Interviewer: The surface this nanobody covers is a mostly helical patch, rich in aromatic side chains, on a helix-turn-helix transcriptional regulator from Oceanospirillales.

The target sequence is: MQFSVFIQKHGDDEVAAMLGVKKRTVSSWRRMERAPTPEQAYNIIEKTQQVVDWQGIYQPYVTYRKRQKSKKQSMLTQHNTQQTTNKH

The starting nanobody, numbered sequentially and not by an antibody scheme, is: QVQLVEYGGGSVQAGGYLRLSCVASGSTDSIKIMGWYRQAPGKERELVASIMSFDKKFYADSVKGRFTISRDNAKNTVYLQMNSLKPEDTAVYYCAALAFGDGVDVYWGQGTQVTVSS

Modelled complex:
């Protein structure tokens, strides 16, 4: 299961209590603002009884960041093309 | 960038054994976790075993006592010794690496088929 989905199902407060971390830390993981450290990931895997594993923690985060980079590059390409068209 | 190559897959009869290896190359200094996932036809990919720097290990319940993960740090290689193989272990086995460099990256090998016959 993806970690963000697990957090959404249980809520930030319940997950924070389960993992022994602050609610703000859990919300930052759910929003993919930060990734857990390797040590935090092992705690997550243990406390969720492997319902969430390190692929479920990190792969969605990596995919999200790559998507944001591609979106930024697409927007720069569209802006340059639109700018060139507007000059004509 | 990190490249992962799996070796050692194949076909064996139930009760047999196989040893998988995964060799990492490229920018390997940032790798913190390496491990093995598997995917059987029509099933989701599942974690089999992983190893972190400092030899912290994890095993799925279905393989505990039968599979052993180990690491050769000098060769950037992880091994999966698979003993007492069952038909239920039949899957494509993927090496995976989690790297912490400028950001977090997950790398995957191409996969190696393991087939266990009754």
């Amino acid at each position: 299961m993806q970690f963000s989905v697990f957090i959404q199902k249980h809520g930030d407060d319940e997950v924070a209590a389960m993992l022994g971390v602050k609610k703000r830390t859990v919300s930052s993981w759910r929003r993919m603002e930060r990734a857990p450290t390797p040590e935090q990931a092992y705690n997550i895997i243990e406390k969720t009884q492997q319902v969430v594993d390190w692929q479920g923690i990190y792969q969605p985060y990596v995919t999200y960041r790559k998507r944001q980079k591609s979106k930024k590059q697409s927007m720069l390409t569209q802006h340059n093309t639109q700018q060139t068209t507007n000059k004509h | 960038q990190v490249q992962l190559v799996e070796y050692g897959g194949g076909s064996v009869q139930a009760g047999g054994y196989l040893r998988l290896s995964c060799v990492a190359s490229g920018s390997t200094d940032s790798i913190k976790i390496m491990g093995w996932y598997r995917q059987a036809p029509g099933k989701e990919r599942e974690l089999v075993a992983s190893i972190m720097s400092f030899d912290k290990k994890f095993y799925a319940d279905s393989v505990k006592g039968r599979f052993t993960i180990s690491r050769d740090n000098a060769k950037n290689t992880v091994y999966l010794q698979m003993n007492s193989l069952k038909p239920e272990d039949t899957a494509v086995y993927y090496c995976a690496a989690l790297a912490f460099g400028d950001g977090v990256d997950v790398y995957w090998g191409q996969g190696t088929q393991v087939t266990v016959s009754s």

How do they meet?

Designer: The binder's CDR1 and CDR2 lie against target Pro38 and Tyr42, while CDR3 and several framework residues cover target Trp54, Gln55 and Tyr58. All the structures here are models, and their effects on binding are computed, not measured. Each mutant is compared with the parent, the best design so far. Substituted residues always belong to the binder, and the residues they touch to the target.

Interviewer: Take Asp105Tyr/Val106Tyr, in CDR3. Asp105 grazes Val62, and Val106 rests on Tyr58 and Gln59. Is this mutant a worse binder than the parent?

Designer: Yes, it is predicted to bind worse. Tyr105 finds no stable partner, and Tyr106 lies against Trp54 and Gln55 instead. Binder Tyr37 loses a hydrogen bond to target Asp53 and some packing, so the added bulk may disturb its neighbours.

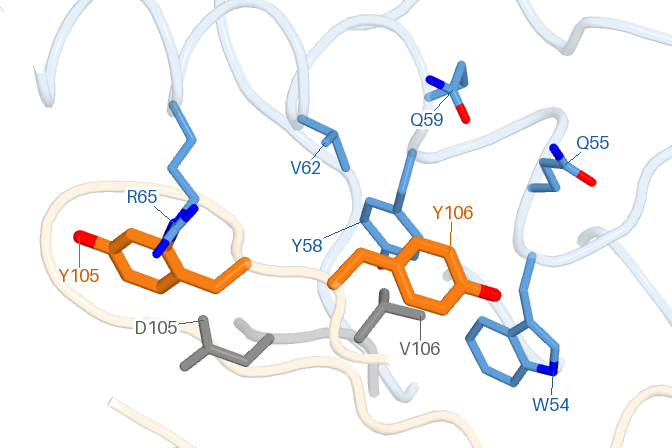
Asp105Tyr/Val106Tyr near target Trp54, Gln55, Tyr58 and Val62, with old side chains gray, new ones orange and target residues blue. The close-ups each come from a single predicted structure, whose polar contacts are dashed; the text counts only contacts that most of the models share.

Interviewer: In CDR1, Ile33 touches Tyr42 and Trp54; in CDR2, Ser50 hydrogen-bonds to Tyr42. Does Ile33Trp/Ser50Val favour binding or disfavour it?

Designer: The prediction strongly disfavours it, and no reliable bound arrangement emerges. Tryptophan may overcrowd the site, and valine lacks serine's hydroxyl, but I can't separate those effects.

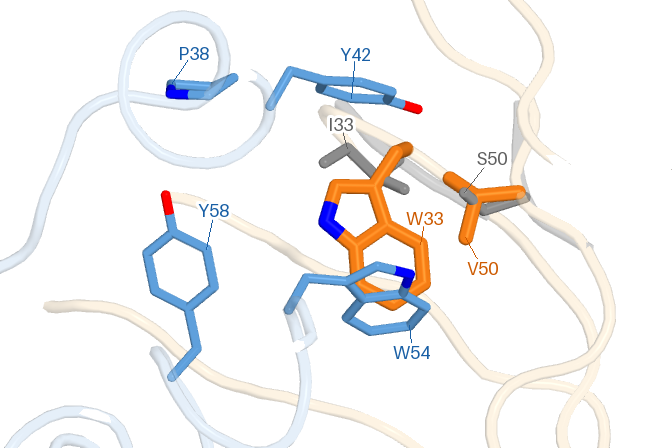
Ile33Trp/Ser50Val laid onto the parent's pose, near target Pro38, Tyr42, Trp54 and Tyr58.

Interviewer: CDR3's Val104 sits against Tyr58 and Tyr61, and Asp105 skims Val62. I claim Val104Lys/Asp105Lys and the parent bind about equally. True or false?

Designer: False; the mutant is predicted to bind far worse, and the model cannot place it with confidence. Possibly the lysines are repelled by nearby target Arg65, Lys66 and Lys69, while valine's hydrophobic contact is also sacrificed.

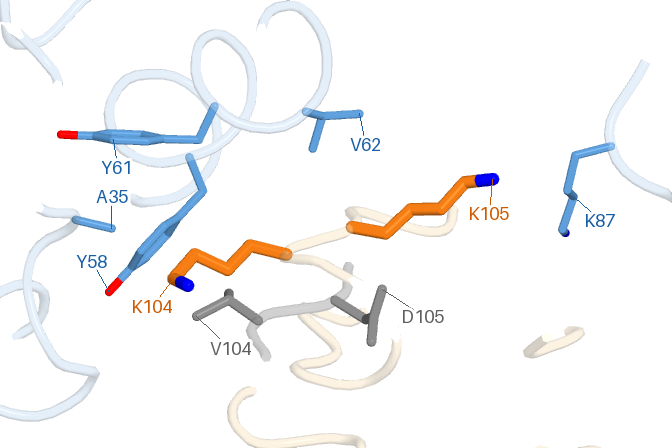
Val104Lys/Asp105Lys near target Tyr58, Tyr61 and Val62.

Interviewer: Gly103, also in CDR3, only brushes Arg65. Is Gly103Glu positive, negative or null for affinity?

Designer: Positive, and by a large predicted margin. Glu103 forms a salt bridge with Lys69, and binder Phe100 adds contact with target Pro36. The carboxylate probably complements this basic stretch of helix, where glycine has no side chain to offer. This mutant becomes the parent.

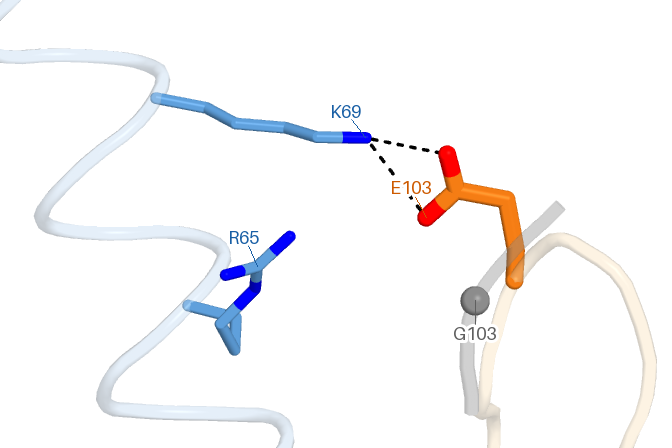
Gly103Glu with target Arg65 and Lys69.

Interviewer: CDR1's Lys32 leans on Pro38, and CDR3's Phe100 covers Pro36, Thr37, Pro38 and Tyr58. Would Lys32Ile/Phe100Ile bind any differently?

Designer: Yes, more weakly, in the prediction. Both isoleucines touch only Pro38. The cost could come from losing the ring's reach or from replacing the lysine; this pair alone doesn't say.

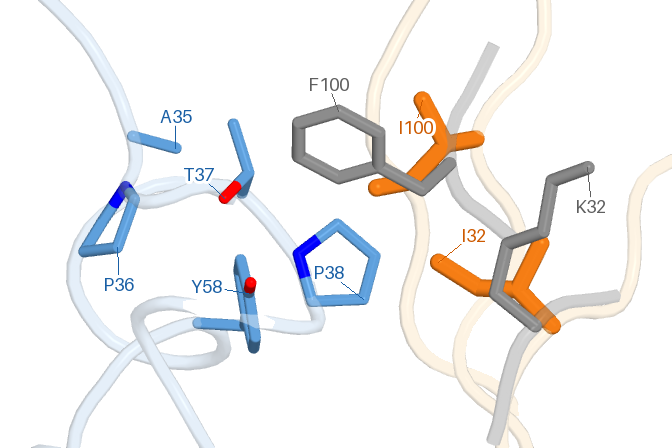
Lys32Ile/Phe100Ile near target Pro36, Thr37, Pro38 and Tyr58.

Interviewer: Met34 in CDR1 has no lasting target contact, and Val106 rests on Tyr58 and Gln59. Does Met34Thr/Val106Ile make a worse binder?

Designer: No, it is expected to bind better, and both substitutions carry forward. Thr34 stays off the target, while Ile106 adds Trp54 and Val62 to valine's contacts. Binder Phe54 gains target Pro38 and Tyr42, and Glu103 pairs with Arg65, though binder Tyr37 loses hydrogen bonds. A slightly larger aliphatic group may fill the space better, but Thr34 could contribute indirectly.

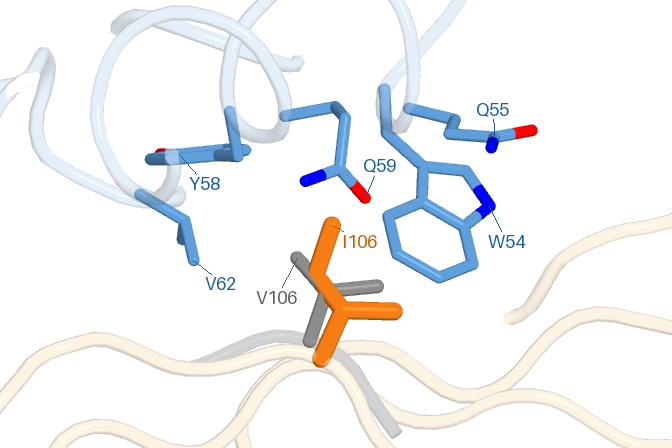
Val106Ile among target Trp54, Gln55, Tyr58, Gln59 and Val62.

Interviewer: In CDR2, Met52 touches Tyr42, and Phe58 touches Tyr42, Ile45, Glu46 and Gln50. Is binding favoured or disfavoured by Met52Phe/Phe58Ile?

Designer: Favoured, by the computation, so this is the new parent. Phe52 meets both Pro38 and Tyr42, and Ile58 keeps all the old contacts except Glu46. Binder Tyr37 regains hydrogen bonds to target Asp53 and the Gln55 backbone. Aromatic rings pack well against proline and tyrosine, which may explain the gain, though neither substitution appears alone.

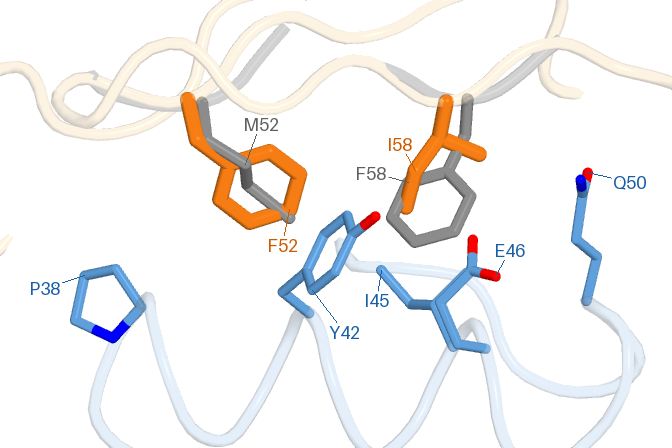
Met52Phe/Phe58Ile near target Pro38, Tyr42, Ile45, Glu46 and Gln50.

Interviewer: CDR2's Lys57 hardly reaches Tyr42, while Phe100 spans Pro36 to Pro38 and Tyr58. True or false: Lys57Leu/Phe100Ile binds about as well as the parent?

Designer: True, as modelled, so the parent stays. Leu57 is just as marginal, and Ile100 keeps only Pro38. That hints that the earlier loss with Lys32Ile/Phe100Ile came from position 32, although the parent has changed since.

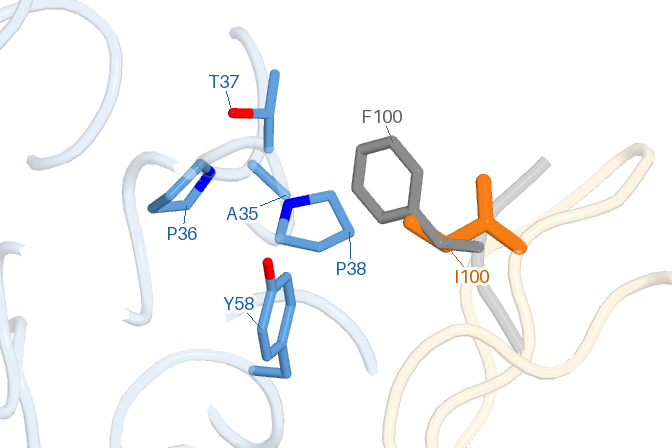
Phe100Ile near target Pro36, Thr37, Pro38 and Tyr58.

Interviewer: In this parent, CDR2's Ser50 hydrogen-bonds to Trp54. How do you rate Ser50Trp: positive, negative or null?

Designer: Negative, with a large predicted loss. Trp50 presses against Trp54 without the hydrogen bond, and binder Phe100 and Ile106 lose some contacts while others form. The site probably needs something small and polar, which also fits the Ile33Trp/Ser50Val result.

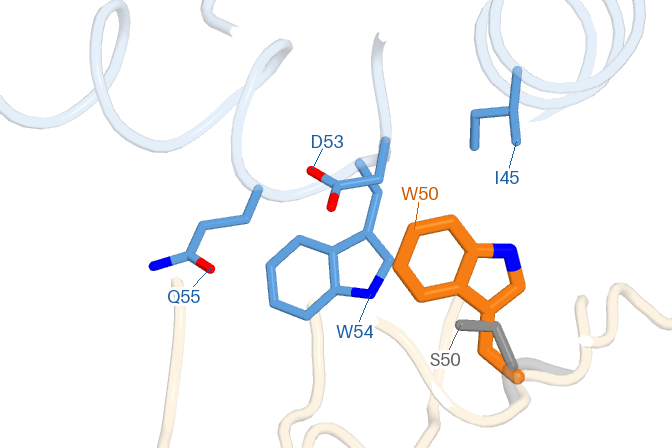
Ser50Trp near target Ile45, Asp53, Trp54 and Gln55.

Interviewer: In CDR1, Lys32 lies on Pro38 and Ile33 on Trp54. Would Lys32Phe/Ile33Tyr change binding?

Designer: Yes, it is computed to be much weaker. Phe32 adds Tyr58 and Tyr33 hydrogen-bonds to Trp54, but binder Tyr37 trades its bonds to target Asp53 and Gln55 for one to Trp54. The rings may be forcing a poorer fit, so new contacts are no guarantee of improvement.

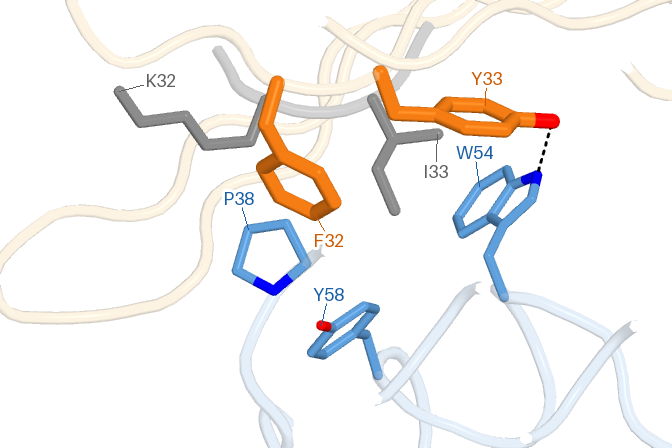
Lys32Phe/Ile33Tyr near target Pro38, Trp54 and Tyr58.

Interviewer: Phe100Ala removes the CDR3 ring that lies over Pro36, Thr37, Pro38 and Tyr58. Is that a worse binder?

Designer: No, predicted binding is about the same, although Ala100 holds no stable contact. The contacts don't explain this; apparently the ring touches a lot and contributes little. The parent keeps Phe100.

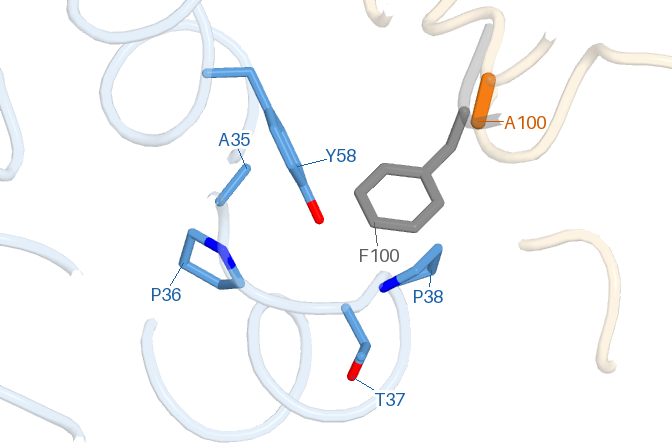
Phe100Ala near target Pro36, Thr37, Pro38 and Tyr58.

Interviewer: The backbone of CDR2's Tyr59 hydrogen-bonds to Gln50. Does Tyr59Arg help or hinder binding?

Designer: Neither, it seems from the prediction. Arg59 keeps that bond, and binder Ile58 picks up target Glu46. A main-chain interaction presumably depends little on which side chain is attached.

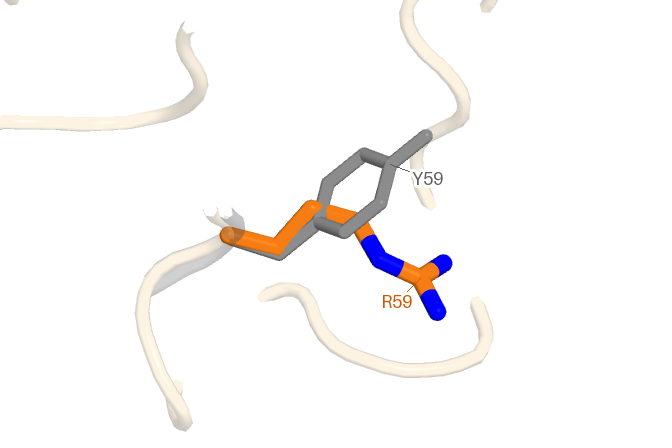
Tyr59Arg, with no target residue near enough to draw.

Interviewer: Asp55 in CDR2 makes no consistent contact with the target. Suppose I say Asp55Gly and the parent bind equally. True or false?

Designer: True, they are expected to bind about equally. Gly55 makes no consistent contact either, so the interface probably has little use for this side chain.

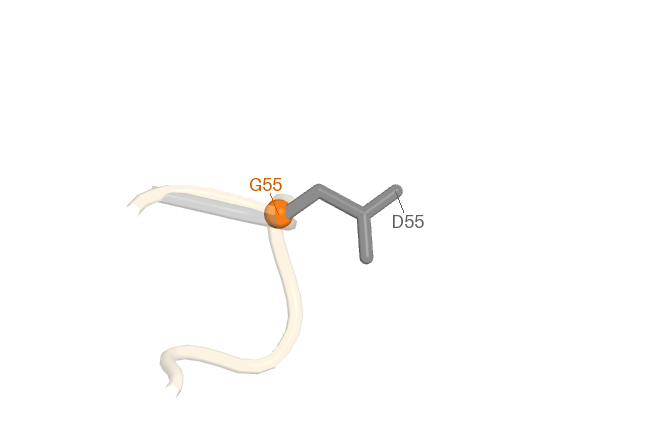
Asp55Gly, with no target residue within drawing range.

Interviewer: The binder's Phe54, in CDR2, covers Pro38, Glu39 and Tyr42, and CDR3's Ala96 touches target Trp54. Is Phe54Leu/Ala96Tyr positive, negative or null?

Designer: Negative for predicted affinity. Leu54 falls out of contact, Tyr96 still meets Trp54, and binder Phe52 loses target Tyr42. Leucine may lack the ring's reach, or tyrosine may crowd Trp54 and shift the binder.

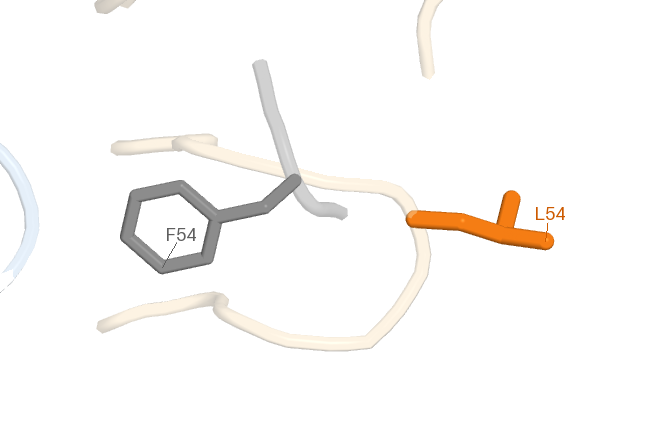
Phe54Leu, with the parent laid onto the mutant's pose and no target residue close enough to draw.

Interviewer: CDR1's Gly35 grazes Trp54, and Phe100 covers Pro36 to Pro38 and Tyr58. Would Gly35Ser/Phe100Val bind differently from the parent?

Designer: No, essentially no differently in the model. Ser35 packs against Trp54 and hydrogen-bonds to it, while Val100 just skims Pro38. Binder Tyr37 loses packing and its bond to the target's Gln55 backbone, which may offset the serine's gain.

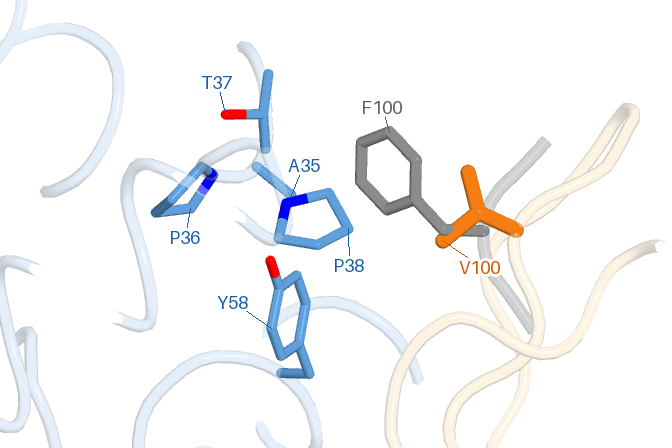
Phe100Val near target Pro36, Thr37, Pro38 and Tyr58.

Interviewer: CDR2's Ile58 meets Tyr42, Ile45 and Gln50, and Phe100 has those same partners as before. Is Ile58Thr/Phe100Ile a worse binder?

Designer: No, it is predicted to bind about the same. Thr58 retains only Tyr42 and Ile100 only Pro38. The contacts with Ile45 and Gln50 lost at position 58 therefore look dispensable.

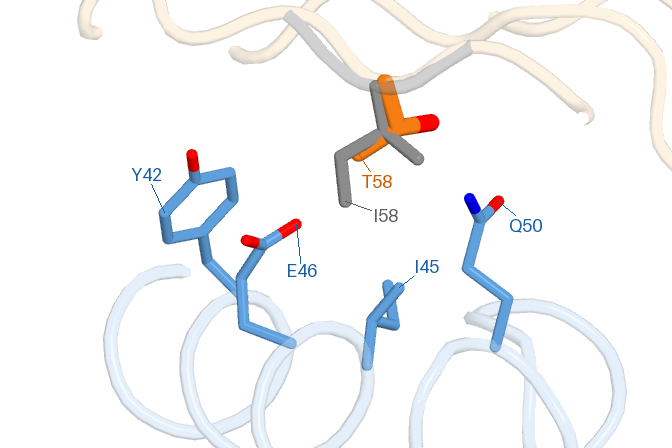
Ile58Thr near target Tyr42, Ile45, Glu46 and Gln50.

Interviewer: Lys32 rests on Pro38, and CDR3's Leu98 on Trp54 and Tyr58. Does Lys32Phe/Leu98Ile favour binding or disfavour it?

Designer: It disfavours modelled binding. Both new residues keep the old partners, so their contacts don't explain the loss, though binder Phe100 and Ile106 shed some. Isoleucine's branching may fit less well, or the lysine may matter: each mutant replacing it is predicted to be weaker, but always with a second substitution.

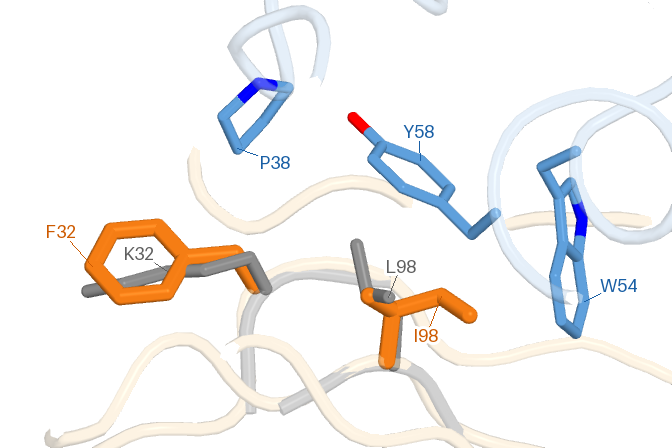
Lys32Phe/Leu98Ile near target Pro38, Trp54 and Tyr58.

Interviewer: Again Ile58 touches Tyr42, Ile45 and Gln50, and Phe100 touches Pro36 to Pro38 and Tyr58. Ile58Leu/Phe100Ile binds about as well as the parent: true or false?

Designer: True, according to the prediction. Leu58 holds Tyr42 and Ile45, and Ile100 holds Pro38. Both positions seem tolerant, and the parent is unchanged.

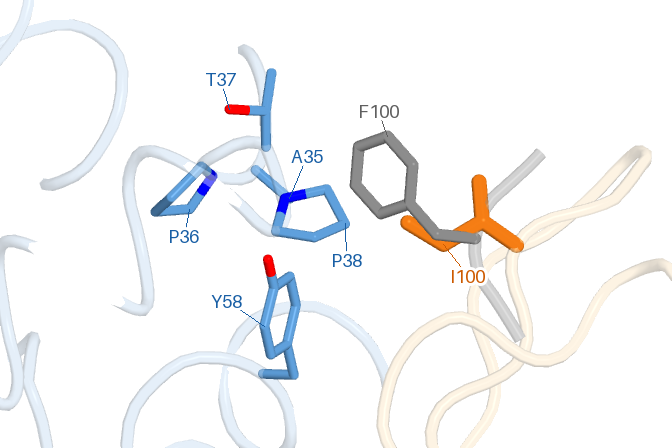
Phe100Ile beside target Pro36, Thr37, Pro38 and Tyr58.

Interviewer: Which design comes out best overall?

Designer: The one carrying Met34Thr/Met52Phe/Phe58Ile/Gly103Glu/Val106Ile. It is predicted to bind far better than the starting nanobody, with a confidently modelled interface.

Its sequence is: QVQLVEYGGGSVQAGGYLRLSCVASGSTDSIKITGWYRQAPGKERELVASIFSFDKKIYADSVKGRFTISRDNAKNTVYLQMNSLKPEDTAVYYCAALAFGDEVDIYWGQGTQVTVSS

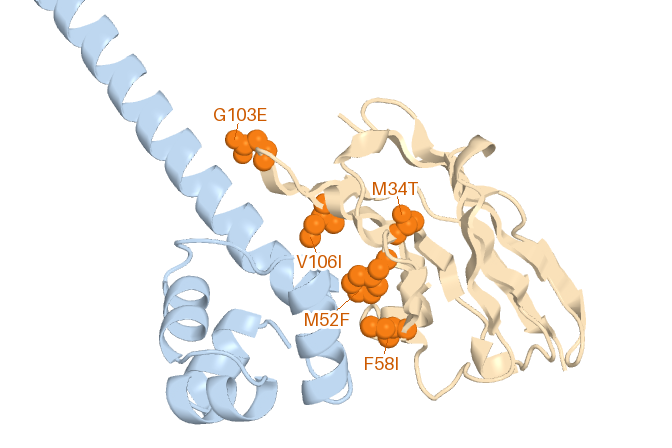
The final complex, with the target pale blue, the binder pale orange and side chains that differ from the start as orange spheres.

Interviewer: What does this target want from a binder?

Designer: The predictions favour an acidic residue at binder position 103, facing target Arg65 and Lys69; that is the clearest gain from a single substitution. Around target Trp54 and Tyr58, they favour modest side chains: aliphatic Ile33, Ala96, Leu98 and Ile106, and small, polar Ser50. The binder's framework Tyr37 adds hydrogen bonds to target Asp53 and Gln55. Over target Pro38 and Tyr42, they favour aromatic rings at binder positions 52 and 54, with Lys32 retained, though that evidence comes from paired substitutions.

Binder positions 55, 57, 58, 59 and 100 tolerate the replacements tried, with no predicted gain. The predictions argue against lysines at binder positions 104 and 105, near the target's basic stretch, and against crowding target Trp54 with large aromatics from binder positions 33, 50, 96 or 106, with the firmest evidence at 50.